# Antibody Fv designs against a Hydrogenedentes antibiotic biosynthesis monooxygenase

Target: MISVIAKIPLQEGKADEFTEAFKEVAKGVATEEGNFLYSLNFSKKEPDLAVIMERYQDKEALGVHSESDHYKAFGPRIKDLVAGPPEVVIMKEIIVA

Starting Fv, numbered sequentially along each chain: VH: QVQLQQPGTELVKPGASVKLSCKASGYNFTQYSMHWVKQRPGQGLEWIGHIDLLIDVINYNEKFKRMATLTVDKSSSTAYMQLSSLTSEDSAVYYCARVYGTFAYAMDYWGQGTSVTVSS VL: EIQMTQTTSSLSASLGDRVTISCRASQDISKDLNWYQQKPDGTVKLLIYYTSYLESGVPSRFSGSGSGTDYSLTISNLEQEDIATYFCQQSKGRAWTFGGGTKLEIK

The predicted pose of the binder on its target:
């Protein structure tokens, strides 16, 4: 299994607009057989830092996600909402409880 | 600032190989894909392939699969394309271009291109 | 693979004109269509991504539209610096392909 964390710094006041875009891509992600988690998270201390947490069966499933129509539509919608370059970390799950 | 630095010219003999470089700066090299594009004189653009550094995937246009090899050196932020068994039809300008799939599958920054001339 | 066709290979227009460059895909590409400008010196820049989104730093006189198989780039109020060749490119398929290009010249 593969875990992904995407940290996306947003411009001040853009979290609601980002959340609306995320709701649409999440509907598409729900159709991906190889995805097991797709969540949007904000902390109180960093209210403008969007954190997307993702889980996939393997690299093939991650490829299906990245090539999907719903993912390709999502990126353009958020590009003008960000305050700086996103950081994405892809990890192998070692132990899951 | 984002820059992709390519050598200006390469002169090679028919049947030889060449290794083209693309040195990236001004961004996090491992978060992006690097793509390669061919343009013969007075012709359009042909996509050769890419290496996705985030997911460690390489894809080739089938037309180029047996003559082009894509690699990277992450420590120097440099992408390479080796072209083998060159003929005069391989004389072209070769561009590197980056893609950030998080926003769009589009080549948002291009190198200036390397002009490869294959002649005896 | 998906073929991209720009039927107009060369176009002449006057300063201040509005020009439209067409691009057709051999199959539905779901708006996965980008536009590039190549200057005479060989410099290539992204203008439009995902059919209609304007790349940062590109003048607002550039716009893109389309869906399915039919796409276009529009340049309003043509300026001297717009002398270039314009390429469409699809990223729907595993193999990416470009249109043949449309060379824009100023009368």
């Amino acid at each position: 299994m593969i875990s992904v964390i995407a940290k996306i710094p947003l411009q001040e006041g853009k979290a609601d607009e980002f959340t609306e875009a995320f709701k649409e891509v999440a509907k598409g992600v729900a159709t991906e057989e190889g995805n097991f988690l797709y969540s949007l998270n904000f902390s109180k201390k960093e209210p403008d830092l969007a954190v997307i947490m993702e889980r996939y069966q393997d690299k093939e499933a991650l490829g299906v996600h990245s090539e999907s129509d719903h993912y390709k539509a999502f990126g353009p919608r958020i590009k003008d909402l960000v305050a700086g370059p996103p950081e994405v970390v892809i990890m192998k799950e070692i132990i899951v409880a | 600032q984002v820059q992709l630095q390519q050598p200006g010219t390469e002169l090679v003999k028919p049947g030889a190989s060449v290794k083209l470089s693309c040195k990236a700066s001004g961004y996090n090299f491992t978060q992006y894909s690097m793509h390669w594009v061919k343009q013969r004189p007075g012709q359009g653009l042909e996509w050769i392939g890419h290496i996705d550094l985030l997911i460690d995937v390489i894809n080739y246009n089938e037309k180029f699969k047996r003559m082009a090899t894509l690699t990277v050196d992450k420590s120097s932020s440099t992408a390479y394309m080796q072209l083998s068994s060159l003929t005069s039809e391989d004389s072209a300008v070769y561009y590197c271009a980056r893609v950030y799939g998080t926003f769009a599958y589009a080549m948002d920054y291009w190198g200036q291109g390397t002009s490869v001339t294959v002649s005896s | 693979e998906i073929q991209m066709t720009q039927t107009t290979s060369s176009l002449s227009a006057s300063l201040g004109d509005r020009v439209t460059i067409s691009c057709r895909a051999s199959q539905d590409i779901s708006k996965d269509l980008n536009w590039y400008q190549q200057k005479p010196d060989g410099t290539v820049k992204l203008l439009i991504y995902y059919t209609s989104y304007l790349e940062s730093g590109v003048p607002s006189r550039f716009s893109g539209s389309g869906s399915g198989t039919d796409y276009s780039l529009t340049i309003s109020n043509l300026e001297q610096e717009d002398i270039a060749t314009y390429f469409c490119q699809q990223s729907k398929g595993r193999a990416w392909t470009f249109g043949g290009g449309t060379k824009l010249e100023i009368k």

All structures and binding changes described here were computed, and none was observed experimentally.

## The VH loops

Trial 1 made two VH swaps, Q to Y at position 31 and F to L at position 103. Q31 had lain against the target's E87 and V88, hydrogen bonding to the V88 backbone, while F103 had covered the target's I78, K79, V82 and P86. Should both be made, the model predicted, recognition would deteriorate sharply. No reliable pose emerged. Losing the amide's hydrogen bond or the broad ring could have been responsible.

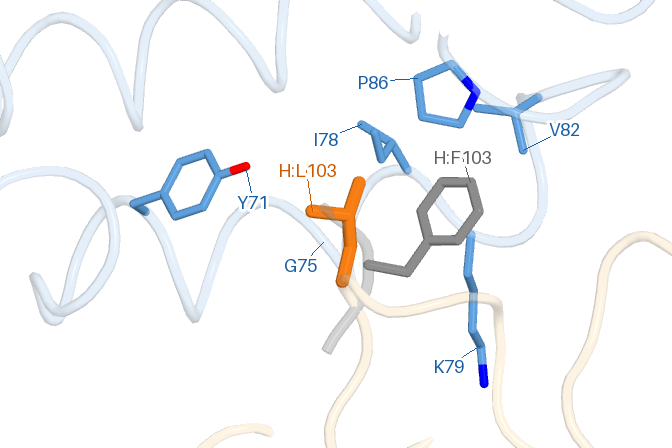
VH F to L at position 103 near the target's I78, K79, V82 and P86, with the old side chain gray, the new one orange and target residues blue. Only one of the repeated predictions is pictured each time, with dashes for its possible hydrogen bonds; a bond that most other predictions lack is treated as absent in the text.

Trial 2 swapped I to Y at VH position 55, in CDR-H2, where isoleucine had touched the target's L62 and made a backbone hydrogen bond to K59. Bearing this swap, the binder was predicted to bind more strongly, and it became the template. Tyrosine kept L62 and reached I90, though the K59 bond from this position was gone. The longer ring probably helped by bridging hydrophobic side chains on a helix and a strand.

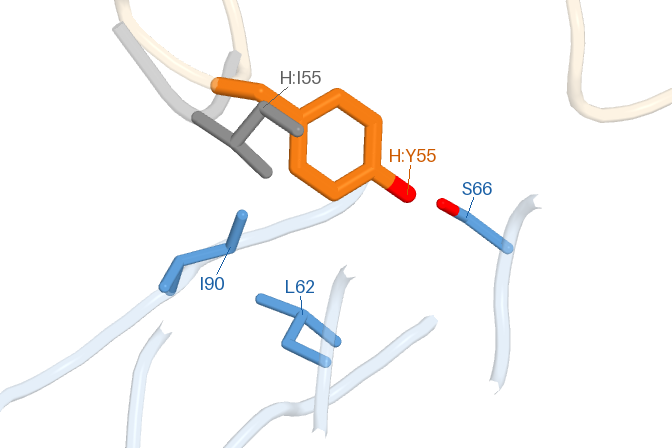
VH I to Y at position 55, with the target's L62, S66 and I90.

Trial 3 combined L to M at VH position 54, which had rested on the target's V88 and I90, with F to H at VH position 103, the ring over V82 and P86. The prediction for the pair: a far worse binder. The complex could not be modelled with confidence. Polar histidine may have suited that hydrophobic patch poorly, but the flexible methionine could also have contributed.

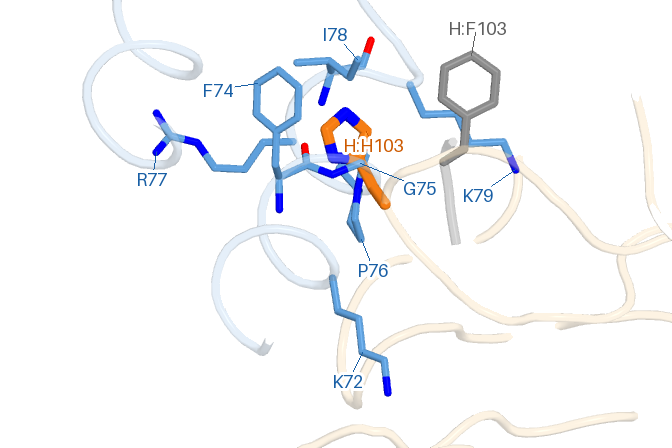
VH F to H at position 103, laid onto the earlier design's pose, with the target's G75, P76, I78 and K79.

Trial 4 changed T to L at VH position 102 and A to S at VH position 104. T102 had touched the target's P86, and A104 had made no consistent contact. Should both be made, recognition was expected to improve, and the pair entered the template. L102 stayed on P86 and S104 found no steady partner, while VH Q31 lost its E87 contact and VH Y100 its hydrogen bond to the P86 backbone. Leucine plausibly suited the nonpolar surroundings better, although neither swap was tested alone.

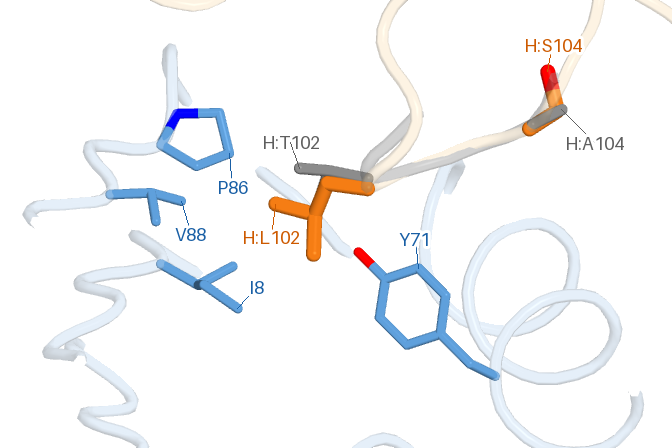
VH T to L at position 102 and A to S at position 104, with the target's I8, Y71, P86 and V88.

## Tyrosines in CDR-H2 and around CDR-L2

Trial 5 paired Y to I at VH position 55 with Y to N at VL position 50. The VH tyrosine had spanned the target's L62 and I90, and the VL tyrosine had lain along K72, A73 and P76. Bearing both swaps, the binder was predicted to bind far less strongly. It had no dependable pose. Isoleucine had been compatible with a pose in the starting design, so suspicion fell mainly on the asparagine.

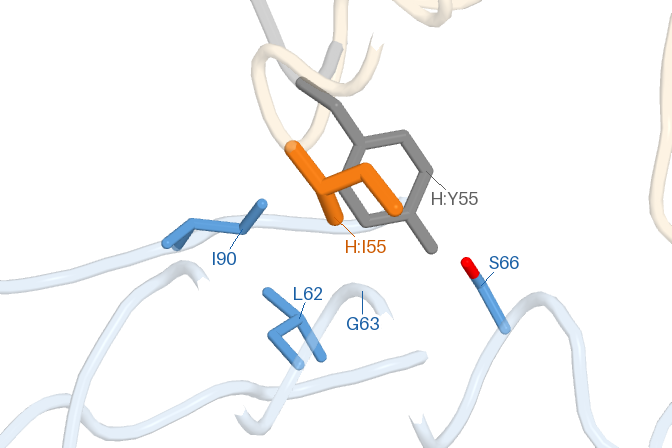
VH Y to I at position 55, with the target's L62, S66 and I90.

Trial 6 made only the swap of Y to N at VL position 50, removing the ring from the target's K72, A73 and P76. Asparagine alone: a much worse binder, by prediction. Again the model found no convincing pose, so this swap was sufficient to account for trial 5. A short, polar amide probably could not cover the helix face as the ring had.

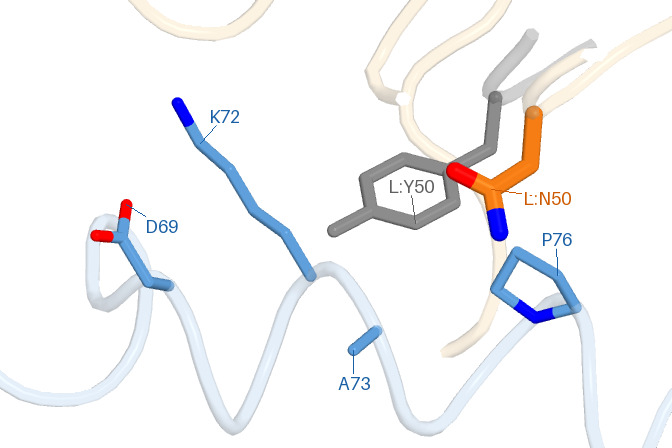
VL Y to N at position 50, with the target's K72, A73 and P76.

Trial 7 swapped Y to I at VL position 49, a framework residue that had touched the target's P76 and K79. Should this swap be made, computed recognition would continue essentially unaltered, so the template kept its tyrosine. Isoleucine held P76 but not K79, and VH Y105 lost contact with the target's Y71. A ring was apparently dispensable here.

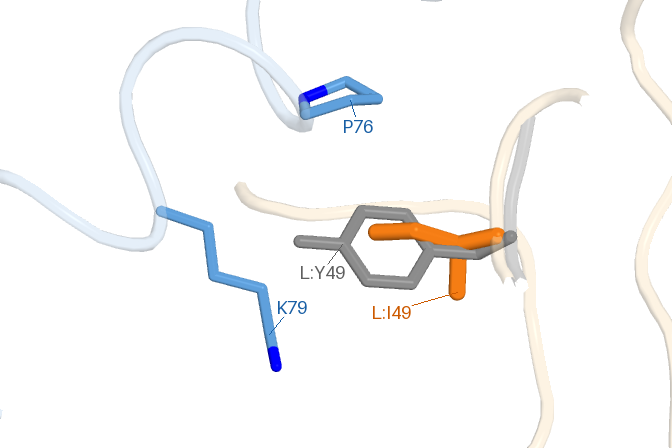
VL Y to I at position 49, with the target's P76 and K79.

## CDR-H3 and VL along the target's helices

Trial 8 changed G to I at VH position 101, where glycine had only grazed the target's Y71. Bearing isoleucine, the binder was predicted to bind more strongly, and the swap joined the template. I101 merely brushed S66 and Y71, so direct contacts did not explain the gain. A branched residue in place of flexible glycine may have steadied CDR-H3.

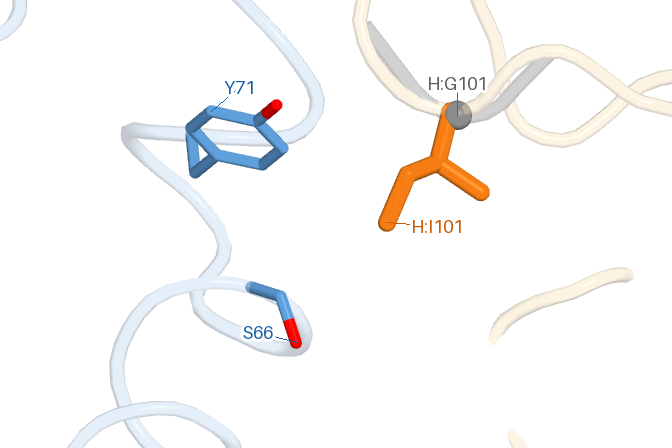
VH G to I at position 101, with the target's S66 and Y71.

Trial 9 swapped Y to E at VL position 53, whose ring had rested on the target's P76 and R77. The modelled result: a far worse binder. No trustworthy pose remained. Although glutamate might have seemed a natural partner for the target's R77 or K79, its charge apparently could not replace a flat surface against the proline.

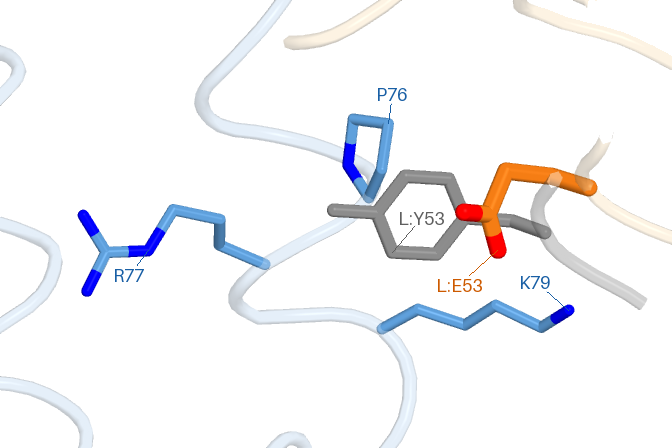
VL Y to E at position 53, with the target's P76, R77 and K79.

Trial 10 changed K to I at VL position 92, in CDR-L3, where lysine had formed a salt bridge with the target's D69. Should the swap be made, recognition was predicted to deteriorate. Isoleucine made only glancing contact with D69 and K72, probably giving up the charge pair for too little packing.

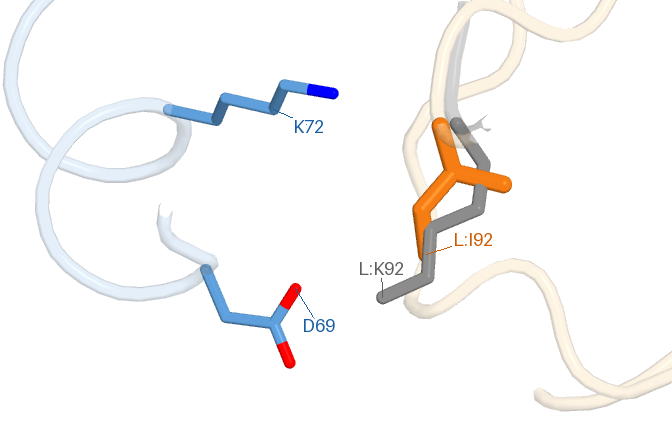
VL K to I at position 92, with the target's D69 and K72.

Trial 11 returned to VL position 49 with Y to L, replacing the ring beside the target's P76 and K79. Bearing leucine, the binder was expected to bind less strongly. Yet L49 kept both contacts, and VH I101 gained a backbone hydrogen bond to the target's Y71. The contacts did not explain why leucine fared worse when isoleucine, on an earlier template, had been neutral.

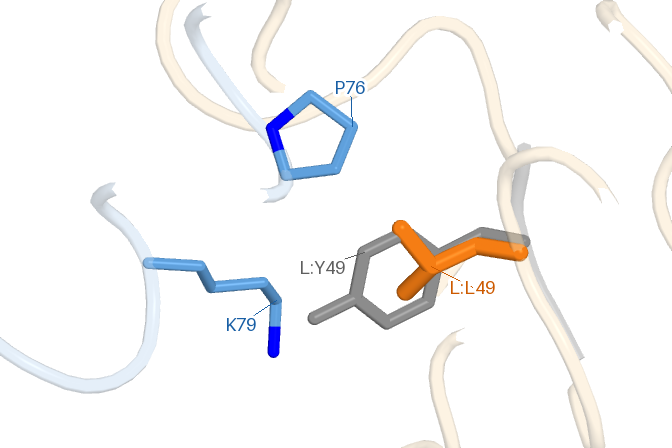
VL Y to L at position 49, with the target's P76 and K79.

## Around the target's P86, L62 and K79

Trial 12 made two VH swaps, Q to I at position 31 and Y to H at position 100. Q31 had contacted the target's E87 and V88, including the V88 backbone, and Y100 had leaned on P86. The computed verdict: a much worse binder. H100 still met P86, but I31 left the strand and scarcely reached P86. VH F103 picked up the target's I78, while VL Y50 lost K72. The missing hydrogen bond was a plausible cause, though histidine could not be cleared.

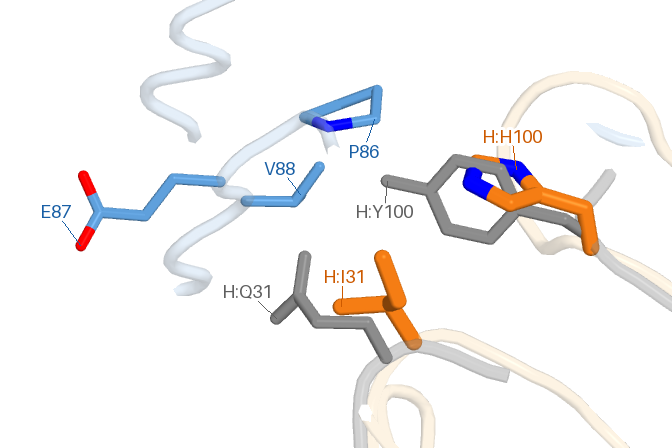
VH Q to I at position 31 and Y to H at position 100, with the target's P86, E87 and V88.

Trial 13 combined two VL swaps, Y to Q at position 53 and E to R at position 55. Y53 had covered the target's P76 and R77, and E55 had formed a salt bridge with K79. Should both be made, predicted recognition would deteriorate severely. The model could not place the binder reliably. Arginine would likely repel K79, and glutamine removed the same ring as trial 9, so either might have sufficed.

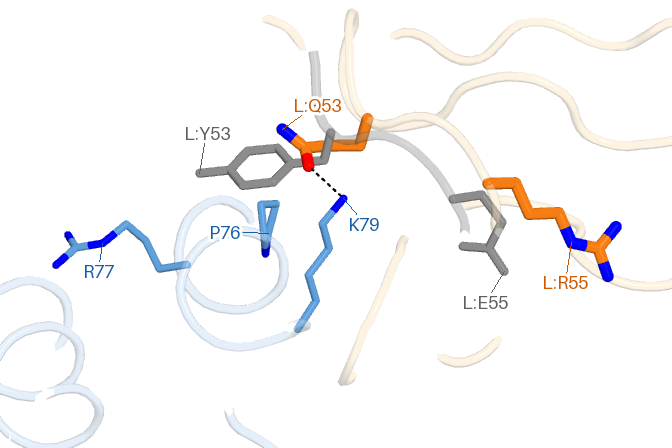
VL Y to Q at position 53 and E to R at position 55, with the target's P76, R77 and K79.

Trial 14 paired Y to R at VH position 55, which had touched the target's L62 and I90, with Y to W at VL position 49, which had touched P76 and K79. Bearing both, the binder was predicted to bind far less strongly. R55 kept L62, hydrogen bonded to S66 and formed a salt bridge with E67, but left I90. W49 added G75, and VH Y100 regained its bond to the P86 backbone. However, VL E55 lost its salt bridge to K79, VH L102 lost the target's I8 and VH Y105 lost Y71. Those losses perhaps outweighed the new, probably exposed, polar contacts, but neither swap was isolated.

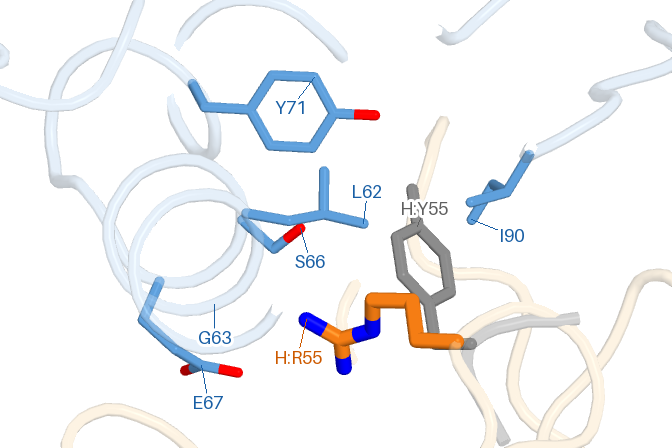
VH Y to R at position 55, with the target's L62, S66, E67 and I90.

Trial 15 swapped F to Q at VH position 103, which in this template had covered the target's K79, V82 and P86. Glutamine here: a far worse predicted binder. Q103 retained only K79. VH Y55 gained the target's S66, but VH L102 lost I8, VL Y50 lost K72 and VH D56 lost its backbone bond to K59. Together with the leucine and histidine variants, this suggested that a large nonpolar ring here helped seat the whole interface.

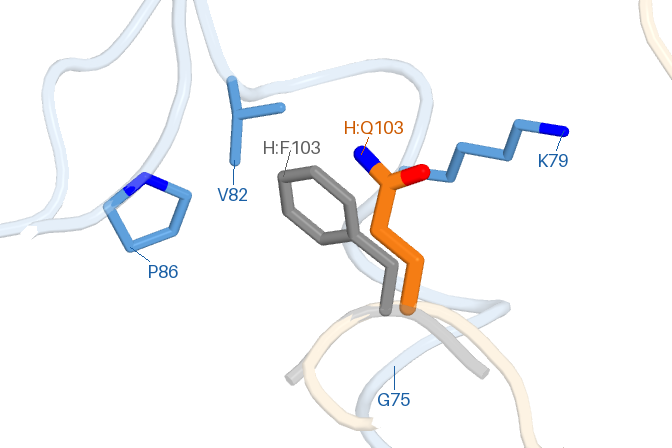
VH F to Q at position 103, with the target's K79, V82 and P86.

Trial 16 made two VL swaps, Y to R at position 49 and Y to N at position 53. Both rings had touched the target's P76, with Y49 also on K79 and Y53 on R77. Should both be made, recognition was expected to deteriorate greatly. No credible pose was found. Stripping aromatic cover from P76 and placing a positive charge near K79 could each have hurt.

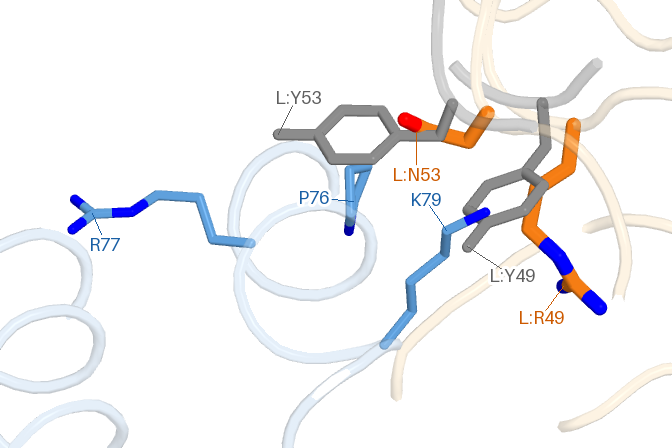
VL Y to R at position 49 and Y to N at position 53, with the target's P76, R77 and K79.

## The whole interface

The best design was the template from trial 8, carrying VH Y55, I101, L102 and S104 with VL unchanged. It had a confidently modelled interface and was predicted to bind far better than the start.

Final Fv: VH: QVQLQQPGTELVKPGASVKLSCKASGYNFTQYSMHWVKQRPGQGLEWIGHIDLLYDVINYNEKFKRMATLTVDKSSSTAYMQLSSLTSEDSAVYYCARVYILFSYAMDYWGQGTSVTVSS VL: EIQMTQTTSSLSASLGDRVTISCRASQDISKDLNWYQQKPDGTVKLLIYYTSYLESGVPSRFSGSGSGTDYSLTISNLEQEDIATYFCQQSKGRAWTFGGGTKLEIK

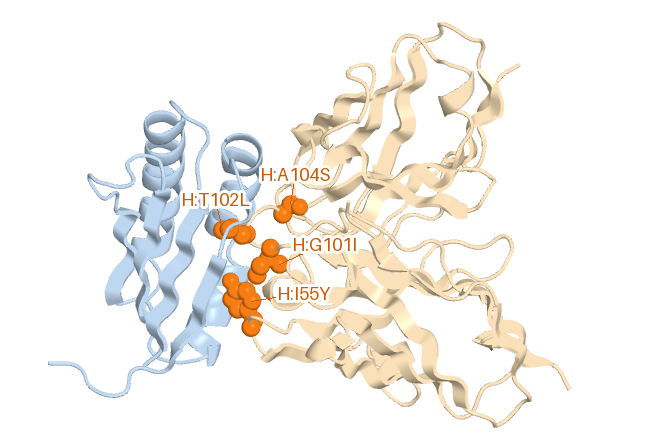
The final complex, with the target pale blue, the binder pale orange and side chains that differ from the start as orange spheres.

The predictions favored hydrophobic cover from VH: F103 over the target's K79, V82 and P86, L102 against I8, I78 and P86, and Y55 across L62 and I90. They also preferred isoleucine to glycine at VH position 101, despite its sparse contacts. On VL, they favored aromatic rings at positions 50 and 53 around the target's P76. VL position 49 tolerated isoleucine, but nothing tried there improved on tyrosine.

The favored design also kept polar partners: VL K92 for the target's D69, VL E55 for K79, VL D32 for K72, and VH Q31 and Y105 for the backbones of V88 and S66. Only K92 was tested alone, and D32 and Y105 were never varied. The predictions argued against polar replacements for VH F103, VL Y50 and VL Y53, and against trading the D69 salt bridge for a hydrophobic side chain. Less certainly, since the evidence came from paired swaps, they disfavored positive charge near the target's K79 and giving up hydrophobic packing for new polar contacts.